# Fitting a nanobody to a bacterial helix-and-loop surface

A tryptophan in a loop is the landmark of this site, next to a helical stretch rich in charged side chains. The target is a bacterial protein annotated only as "signal peptide prediction", and the binder is a nanobody. All structures and effects here are computed predictions, judged at the interface, rather than measurements.

Target: MTHWRAIVRLLWASPCSAVGIVLAGVPLLAGGRARWSSGALEVTYRESEADCGRLARKLAFRGIVFGHVILAVTRSELLSIGPHERVHVRQYERWGPLFFFAYGASSIWQLLRGRSAYWDNHFEIEARARSAEACR

Starting nanobody: QVQLVESGGGLVQAGGSLRLSCTASGRPGSIYQMAWFRQAPGKEREFLATVSLSGGITYYMDSVKGRFTISRDKGKNTVYLQMDSLKPEDTAVYYCTALGKDGYYRFYWGQGTQVTVSS

Computed backbone of the complex, before any changes:
């Protein structure tokens, strides 16, 4: 049984997950939904872009992860970006609260080398490559 | 749409080396990032290594770090996987993947090349 390892990962990332839970209040108070799925809490505002106002539609292609909390504007977009965001969940499980600093350090390092803070960030390179597993 | 051509697979004895190559269609610089996966019979597909084509930044799984080296051909949409100290456990179909600069979130996949390591 490996349930205790899952508990340790949850506890290690829990300070980051707490941030995600607090921020989840915004979409949830606006009529959104939360669902626990495959080891992460998925929080969405609406089911699709058609159910969103103009501002929310502009944001619908964005997701963000804090620990084990995945925030997305729509459920339909979450299905598209989910594999990428779940790699970040695993990175939070590995790095815990240190992930914020590690991510920032990677972005700063790439900027100092004349590269993109986002595109060339080591954690984003990993997430893009590993998320291809879900596309076959 | 991006098309990928893998080559370099084959039969090799344990302890040997093999170099895989993969070229993605399109203009030089039209690909953000390329990666290698493998799939052994009866097992799930496994990520191995990736490289960004613009910056040459690499990431490896621990299982192959030190034995496998991913590299890119600067100015082309081509990557290589140098596989050293091969073991029978490395026997699998090896797949190349690419992320194009066309703004889609999907990866393009090659047909795969067989690598067989005999004792």
């Amino acid at each position: 049984m490996t349930h205790w390892r899952a508990i340790v990962r949850l506890l290690w990332a829990s300070p980051c997950s707490a941030v995600g839970i607090v921020l989840a209040g915004v979409p949830l108070l606006a009529g959104g939904r939360a669902r626990w799925s495959s080891g992460a809490l998925e929080v969405t505002y609406r089911e699709s872009e058609a159910d969103c106002g103009r501002l929310a539609r502009k944001l619908a292609f964005r997701g963000i992860v804090f620990g084990h909390v995945i925030l997305a504007v729509t459920r339909s977009e979450l299905l598209s970006i989910g594999p990428h965001e779940r790699v970040h969940v695993r990175q939070y499980e590995r790095w815990g609260p240190l992930f914020f600093f590690a991510y920032g350090a990677s972005s700063i390092w790439q900027l100092l080398r004349g590269r993109s803070a986002y595109w060339d960030n080591h954690f984003e390179i990993e997430a893009r490559a590993r998320s291809a597993e879900a596309c076959r | 749409q991006v098309q990928l051509v893998e080559s370099g697979g084959g039969l090799v004895q344990a302890g040997g080396s093999l170099r895989l190559s993969c070229t993605a269609s399109g203009r030089p610089g039209s690909i953000y990032q390329m990666a290698w996966f493998r799939q052994a019979p009866g097992k799930e597909r496994e990520f191995l290594a990736t490289v960004s084509l613009s910056g040459g930044i690499t990431y490896y799984m621990d299982s192959v770090k030190g034995r496998f080296t991913i590299s890119r051909d600067k100015g082309k949409n081509t990557v290589y996987l140098q596989m050293d100290s091969l073991k029978p456990e490395d026997t699998a179909v090896y797949y190349c993947t690419a992320l194009g600069k066309d703004g889609y979130y999907r990866f393009y996949w090659g047909q795969g090349t067989q690598v067989t390591v005999s004792s």

Numbering is sequential along each chain, not by an antibody scheme. Every mutation is in the nanobody, and each candidate is compared with the template, the best design so far.

## 1. S54G/I57L

In CDR2, S54 grazes target D120, while I57 lies against target Q110, R115, H122 and I125. What follows from trimming one and reshaping the other?

Result: The candidate underperforms in silico and has no reliable pose. Leucine's different branching or glycine's flexibility may unsettle the loop.

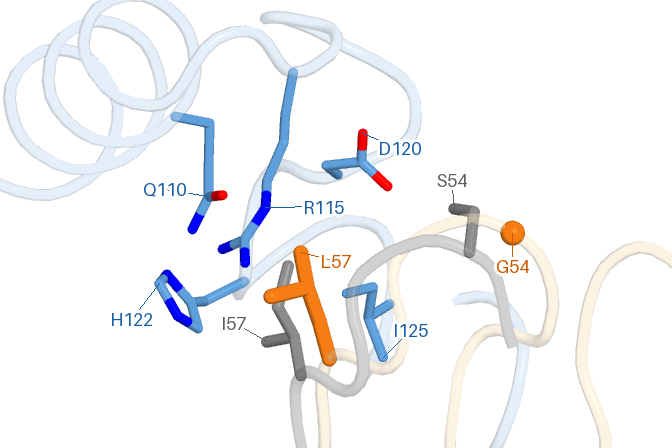
S54G/I57L near target Q110, R115, D120, H122 and I125, with old side chains gray, new ones orange and target residues blue. The close-ups each come from a single predicted structure, whose polar contacts are dashed; the description keeps to bonds found in a majority of the models.

## 2. T50F/S52K

CDR2's T50 touches target A129, and S52 touches target I125. How do larger side chains fare here?

Result: A far weaker binder is expected, and its placement is uncertain. There may be little room against this helix.

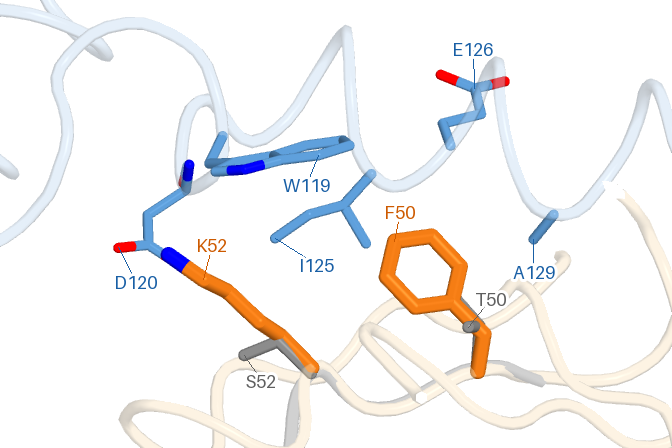
T50F/S52K laid onto the template's pose, near target I125, E126 and A129.

## 3. G29S/S52T

G29 in CDR1 has no lasting contact, and S52 meets target I125. What do two small additions do?

Result: The predicted effect is positive, and this becomes the template. S29 stays uninvolved and T52 still meets I125, while the nanobody's Y32 gains hydrogen bonds to target D120 and the W119 backbone. Either mutation might help seat the loops.

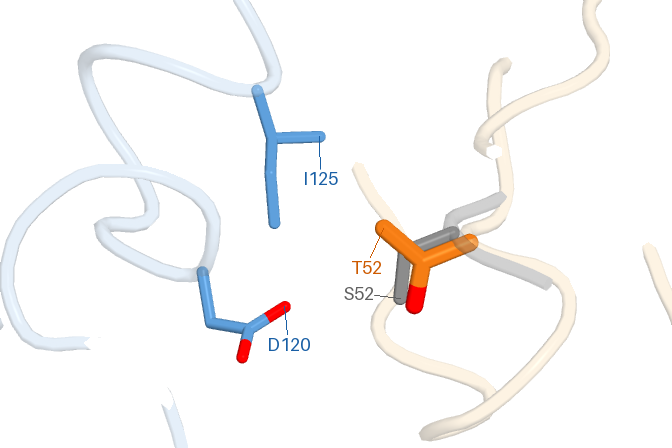
S52T beside target D120 and I125.

## 4. T50L/T52I/Y59S/L99V

T50, T52 and L99 touch target A129, I125 and R128 respectively, and Y59 hydrogen-bonds to target E126. What if all four change?

Result: The mutations are expected to reduce affinity sharply, and no dependable pose emerges. Crowding at 50 and 52 or serine's short reach at 59 could be responsible.

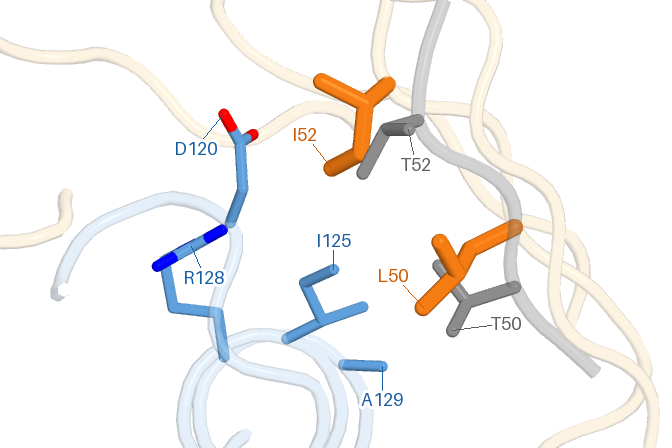
T50L/T52I near target I125, R128 and A129.

## 5. Y32N/Y104E/Y105F/F107W

Y32 bonds to target W119 and D120. In CDR3, Y104 touches target I81, Y105 target H84, and F107 target S131, A132 and C135. What does exchanging these aromatics do?

Result: The predicted effect is about neutral, so the template stays. N32 disengages, E104 meets W119 and F105 only brushes C135. W107 hydrogen-bonds to the backbone of target R128 and C135, and nanobody R45 forms a salt bridge with target E133. Gains appear to offset losses.

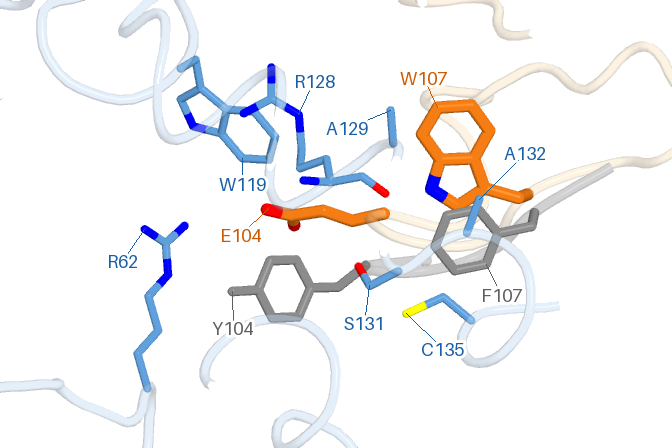
Y104E/F107W with target W119, R128, A132 and C135.

## 6. Q33P/K101S

Q33 in CDR1 hydrogen-bonds to target R128 and the I125 backbone, and K101 rests against target W119. How do proline and serine compare?

Result: This candidate badly underperforms in silico and cannot be placed with confidence. Proline cannot replace glutamine's hydrogen bonds and serine lacks lysine's reach, so either may be costly.

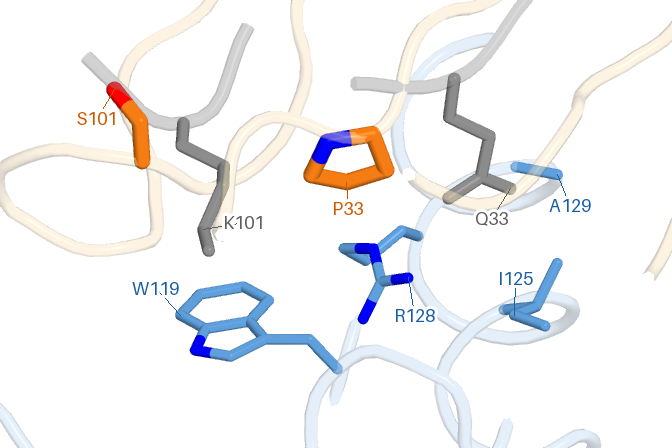
Q33P/K101S near target W119, I125 and R128.

## 7. A35F/Y59F

A35 makes no regular contact, and Y59 bonds to target E126. What comes of adding a ring and removing a hydroxyl?

Result: The candidate is expected to be a weaker binder. F35 reaches target R128, A129 and A132, but F59 leaves E126 for A129, and nanobody Y32 loses its hydrogen bonds. The new nonpolar contact apparently fails to repay the polar losses.

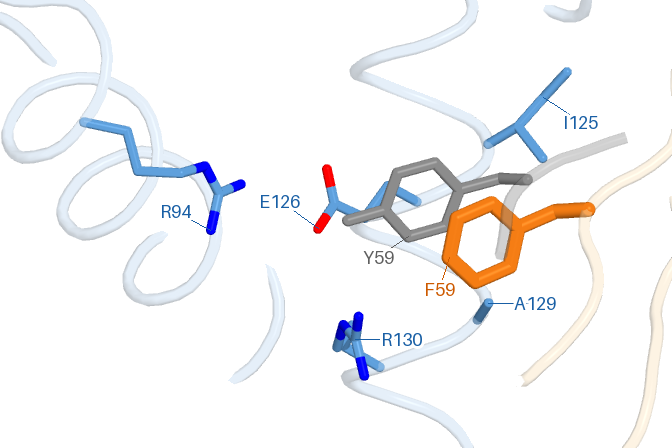
Y59F beside target E126 and A129.

## 8. L99F/K101G/Y105W/F107N

In CDR3, L99 touches target R128, K101 target W119, Y105 target H84, and F107 target S131, A132 and C135. What does redistributing their bulk do?

Result: The predicted effect is negative. F99 adds A132 and W105 moves to target I81 and R128, but G101 loses contact and N107 keeps only C135. Nanobody Y32's hydrogen bonds vanish too, suggesting a looser hold around W119.

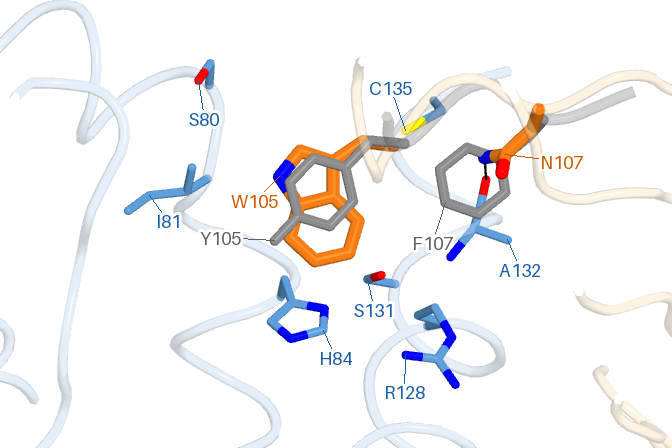
Y105W/F107N with target I81, R128, A132 and C135.

## 9. K101Y/F107D

K101 lies along target W119, and F107 covers target S131, A132 and C135. What happens with a ring at 101 and an acid at 107?

Result: A large drop in affinity is predicted, with no trustworthy pose. Aspartate probably suits that uncharged patch poorly, though tyrosine may contribute.

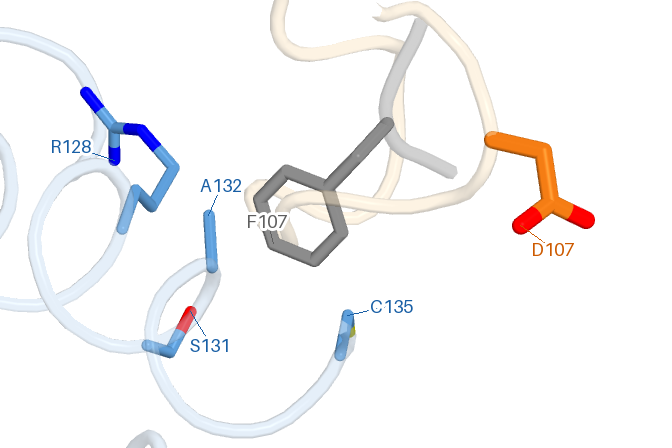
F107D laid onto the template's pose, near target S131, A132 and C135.

## 10. G55S/I57V/L99W/G103D

G55's backbone bonds to target R115, and I57 contacts target R115, D120, H122 and I125. L99 touches target R128, while G103 has no stable partner. How does this combination fare?

Result: It outperforms in silico and becomes the template. S55 lies against R115 and hydrogen-bonds to D120, V57 keeps isoleucine's partners, W99 spans target R128 and A129, and D103 stays uninvolved. The hydroxyl and the broad ring are plausible contributors, though neither is tested alone.

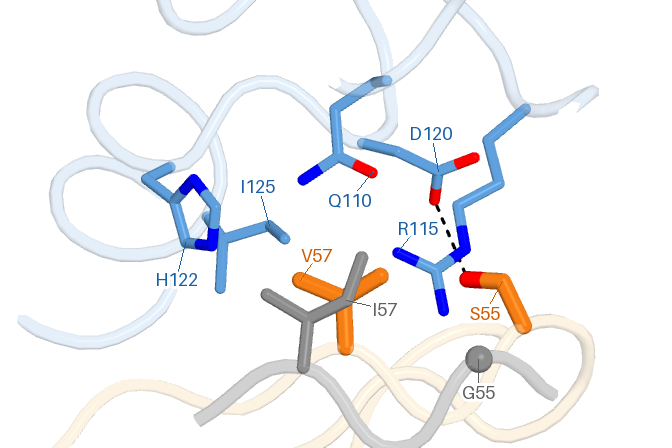
G55S/I57V with target R115, D120, H122 and I125.

## 11. T50G/T58A/Y104I/Y105W

T50 touches target A129, and T58 skims target H122. Y104 now contacts target H84, W119 and R128, and Y105 target S80. What follows from changing both loops?

Result: Expected binding is much weaker, and the pose is unresolved. Losing the threonines or the ring at 104 may remove support.

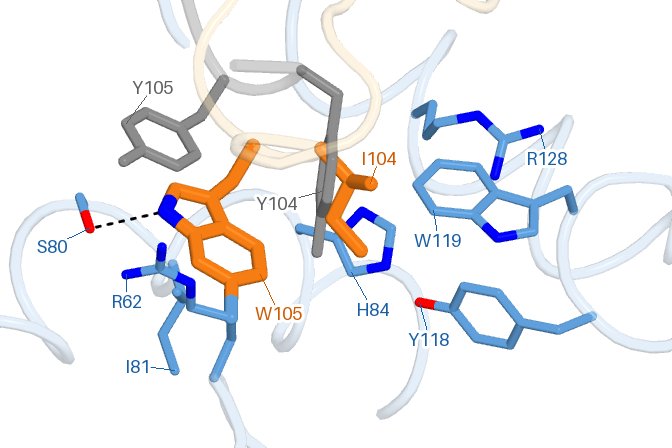
Y104I/Y105W near target S80, H84, W119 and R128.

## 12. Y32A/Y104V

Both tyrosines touch target W119. Y32 also bonds to its backbone and to target D120, while Y104 reaches target H84 and R128. How do small nonpolar replacements compare?

Result: The predicted effect is strongly negative. Both still touch W119, but A32 makes no hydrogen bonds and V104 misses H84. Proximity alone seems insufficient.

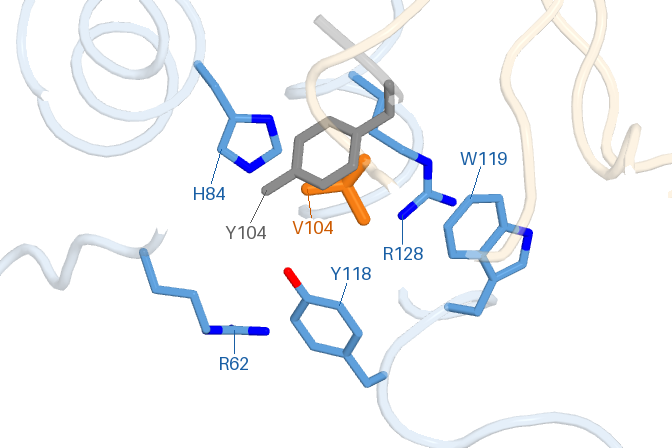
Y104V with target H84, W119 and R128.

## 13. Y32S/F107G

Y32 bonds to target W119 and D120, and F107 sits over target S131, A132 and C135. What if both rings go, leaving a hydroxyl at 32?

Result: The pair is expected to reduce affinity greatly. S32 touches W119 without the hydrogen bonds, probably for lack of reach, and G107 loses its patch.

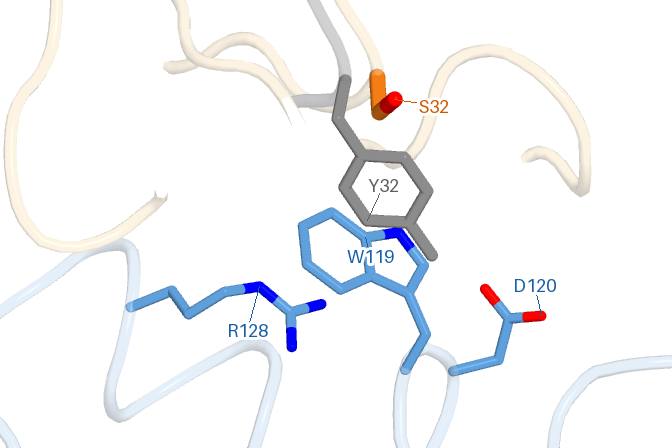
Y32S near target W119, D120 and R128.

## 14. Y32D/T52I/Y105R/F107W

Y32 engages target W119 and D120, T52 target I125, Y105 target S80, and F107 target S131, A132 and C135. What do new charges and extra bulk bring?

Result: The candidate underperforms by a wide margin in silico. R105 gains a salt bridge with target E77, I52 keeps I125, and D32 bonds to W119 but loses D120, which may repel it. W107 lacks the backbone bonds seen in candidate 5, so those apparently depend on context.

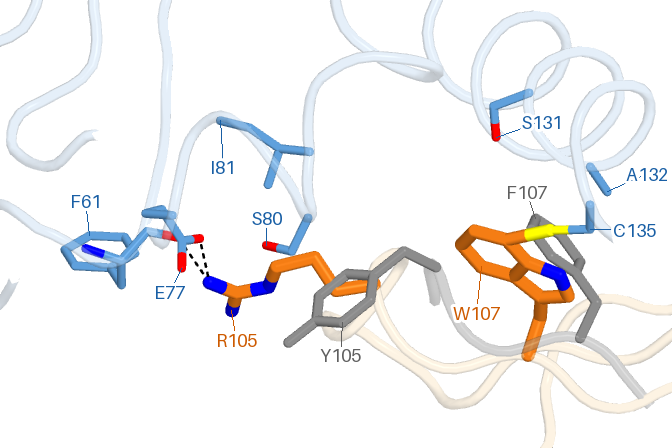
Y105R/F107W with target E77, S80, A132 and C135.

## 15. G100A/Y104V

G100 has no consistent contact, and Y104 touches target H84, W119 and R128. What does valine do with this partner mutation?

Result: A weaker binder is predicted. A100 remains uninvolved, V104 again misses H84, and nanobody Y32 loses its bond to the W119 backbone. The steeper fall in candidate 12 suggests that Y32A costs more than G100A.

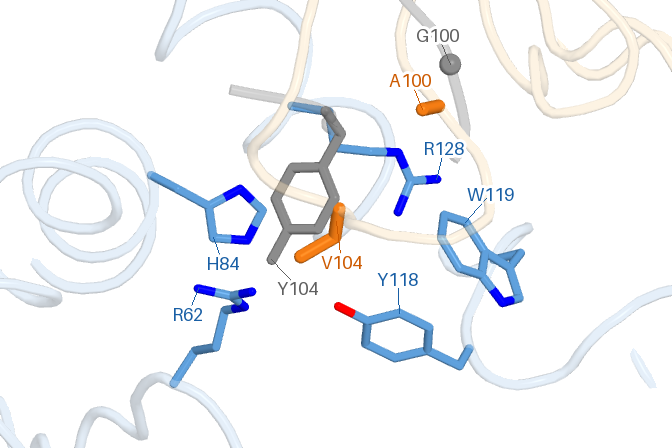
G100A/Y104V near target H84, W119 and R128.

## 16. S55A/V57T/Y104R/F107L

S55 bonds to target D120, and V57 touches target R115, D120, H122 and I125. Y104 meets target H84, W119 and R128, and F107 target S131, A132 and C135. How do these four substitutions fare?

Result: Predicted affinity falls steeply. A55 loses the hydrogen bond, T57 keeps only I125, L107 only A132, and R104 merely grazes target R62. The cost is probably shared.

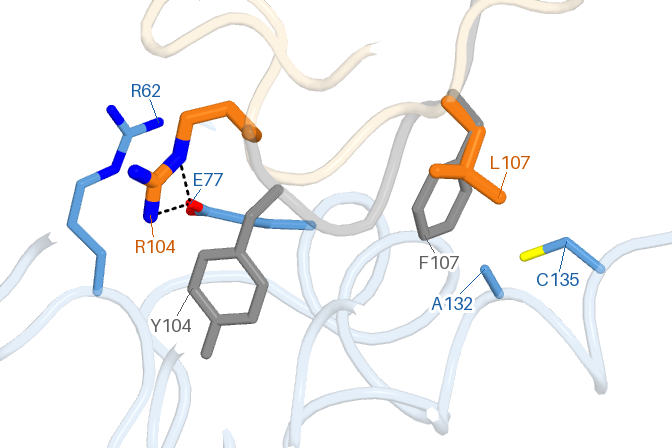
Y104R/F107L near target R62, A132 and C135, with the template laid onto the new pose.

## What this target wants

The best design is candidate 10, carrying G29S/S52T/G55S/I57V/L99W/G103D. It is expected to be a far stronger binder than the start, with a moderately confident interface.

Final nanobody: QVQLVESGGGLVQAGGSLRLSCTASGRPSSIYQMAWFRQAPGKEREFLATVTLSSGVTYYMDSVKGRFTISRDKGKNTVYLQMDSLKPEDTAVYYCTAWGKDDYYRFYWGQGTQVTVSS

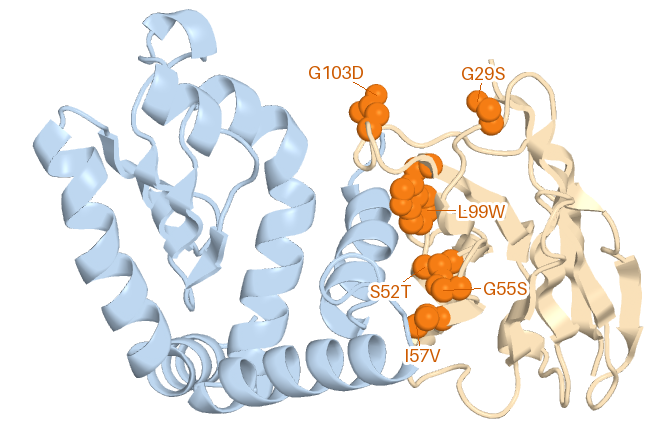
The final complex, with the target pale blue, the binder pale orange and side chains that differ from the start as orange spheres.

At the target's W119 and D120 loop, the predictions favor tyrosines at nanobody positions 32 and 104, lysine at 101, a small hydrogen-bonding serine at 55 and a compact, branched valine at 57. Along the target helix from I125 to E133, they favor threonines at 50 and 52, hydrogen bonds from Q33 and Y59, and broad aromatics at 99 and 107. Framework F37, F47 and W109 add nonpolar cover.

The predictions disfavor bulk at 50 and 52, proline at 33, and small or acidic residues at 107. Losing the tyrosine at 32 or 104 is tolerated only in candidate 5, where new contacts seem to compensate. Because mutations always come in groups, each preference remains an inference.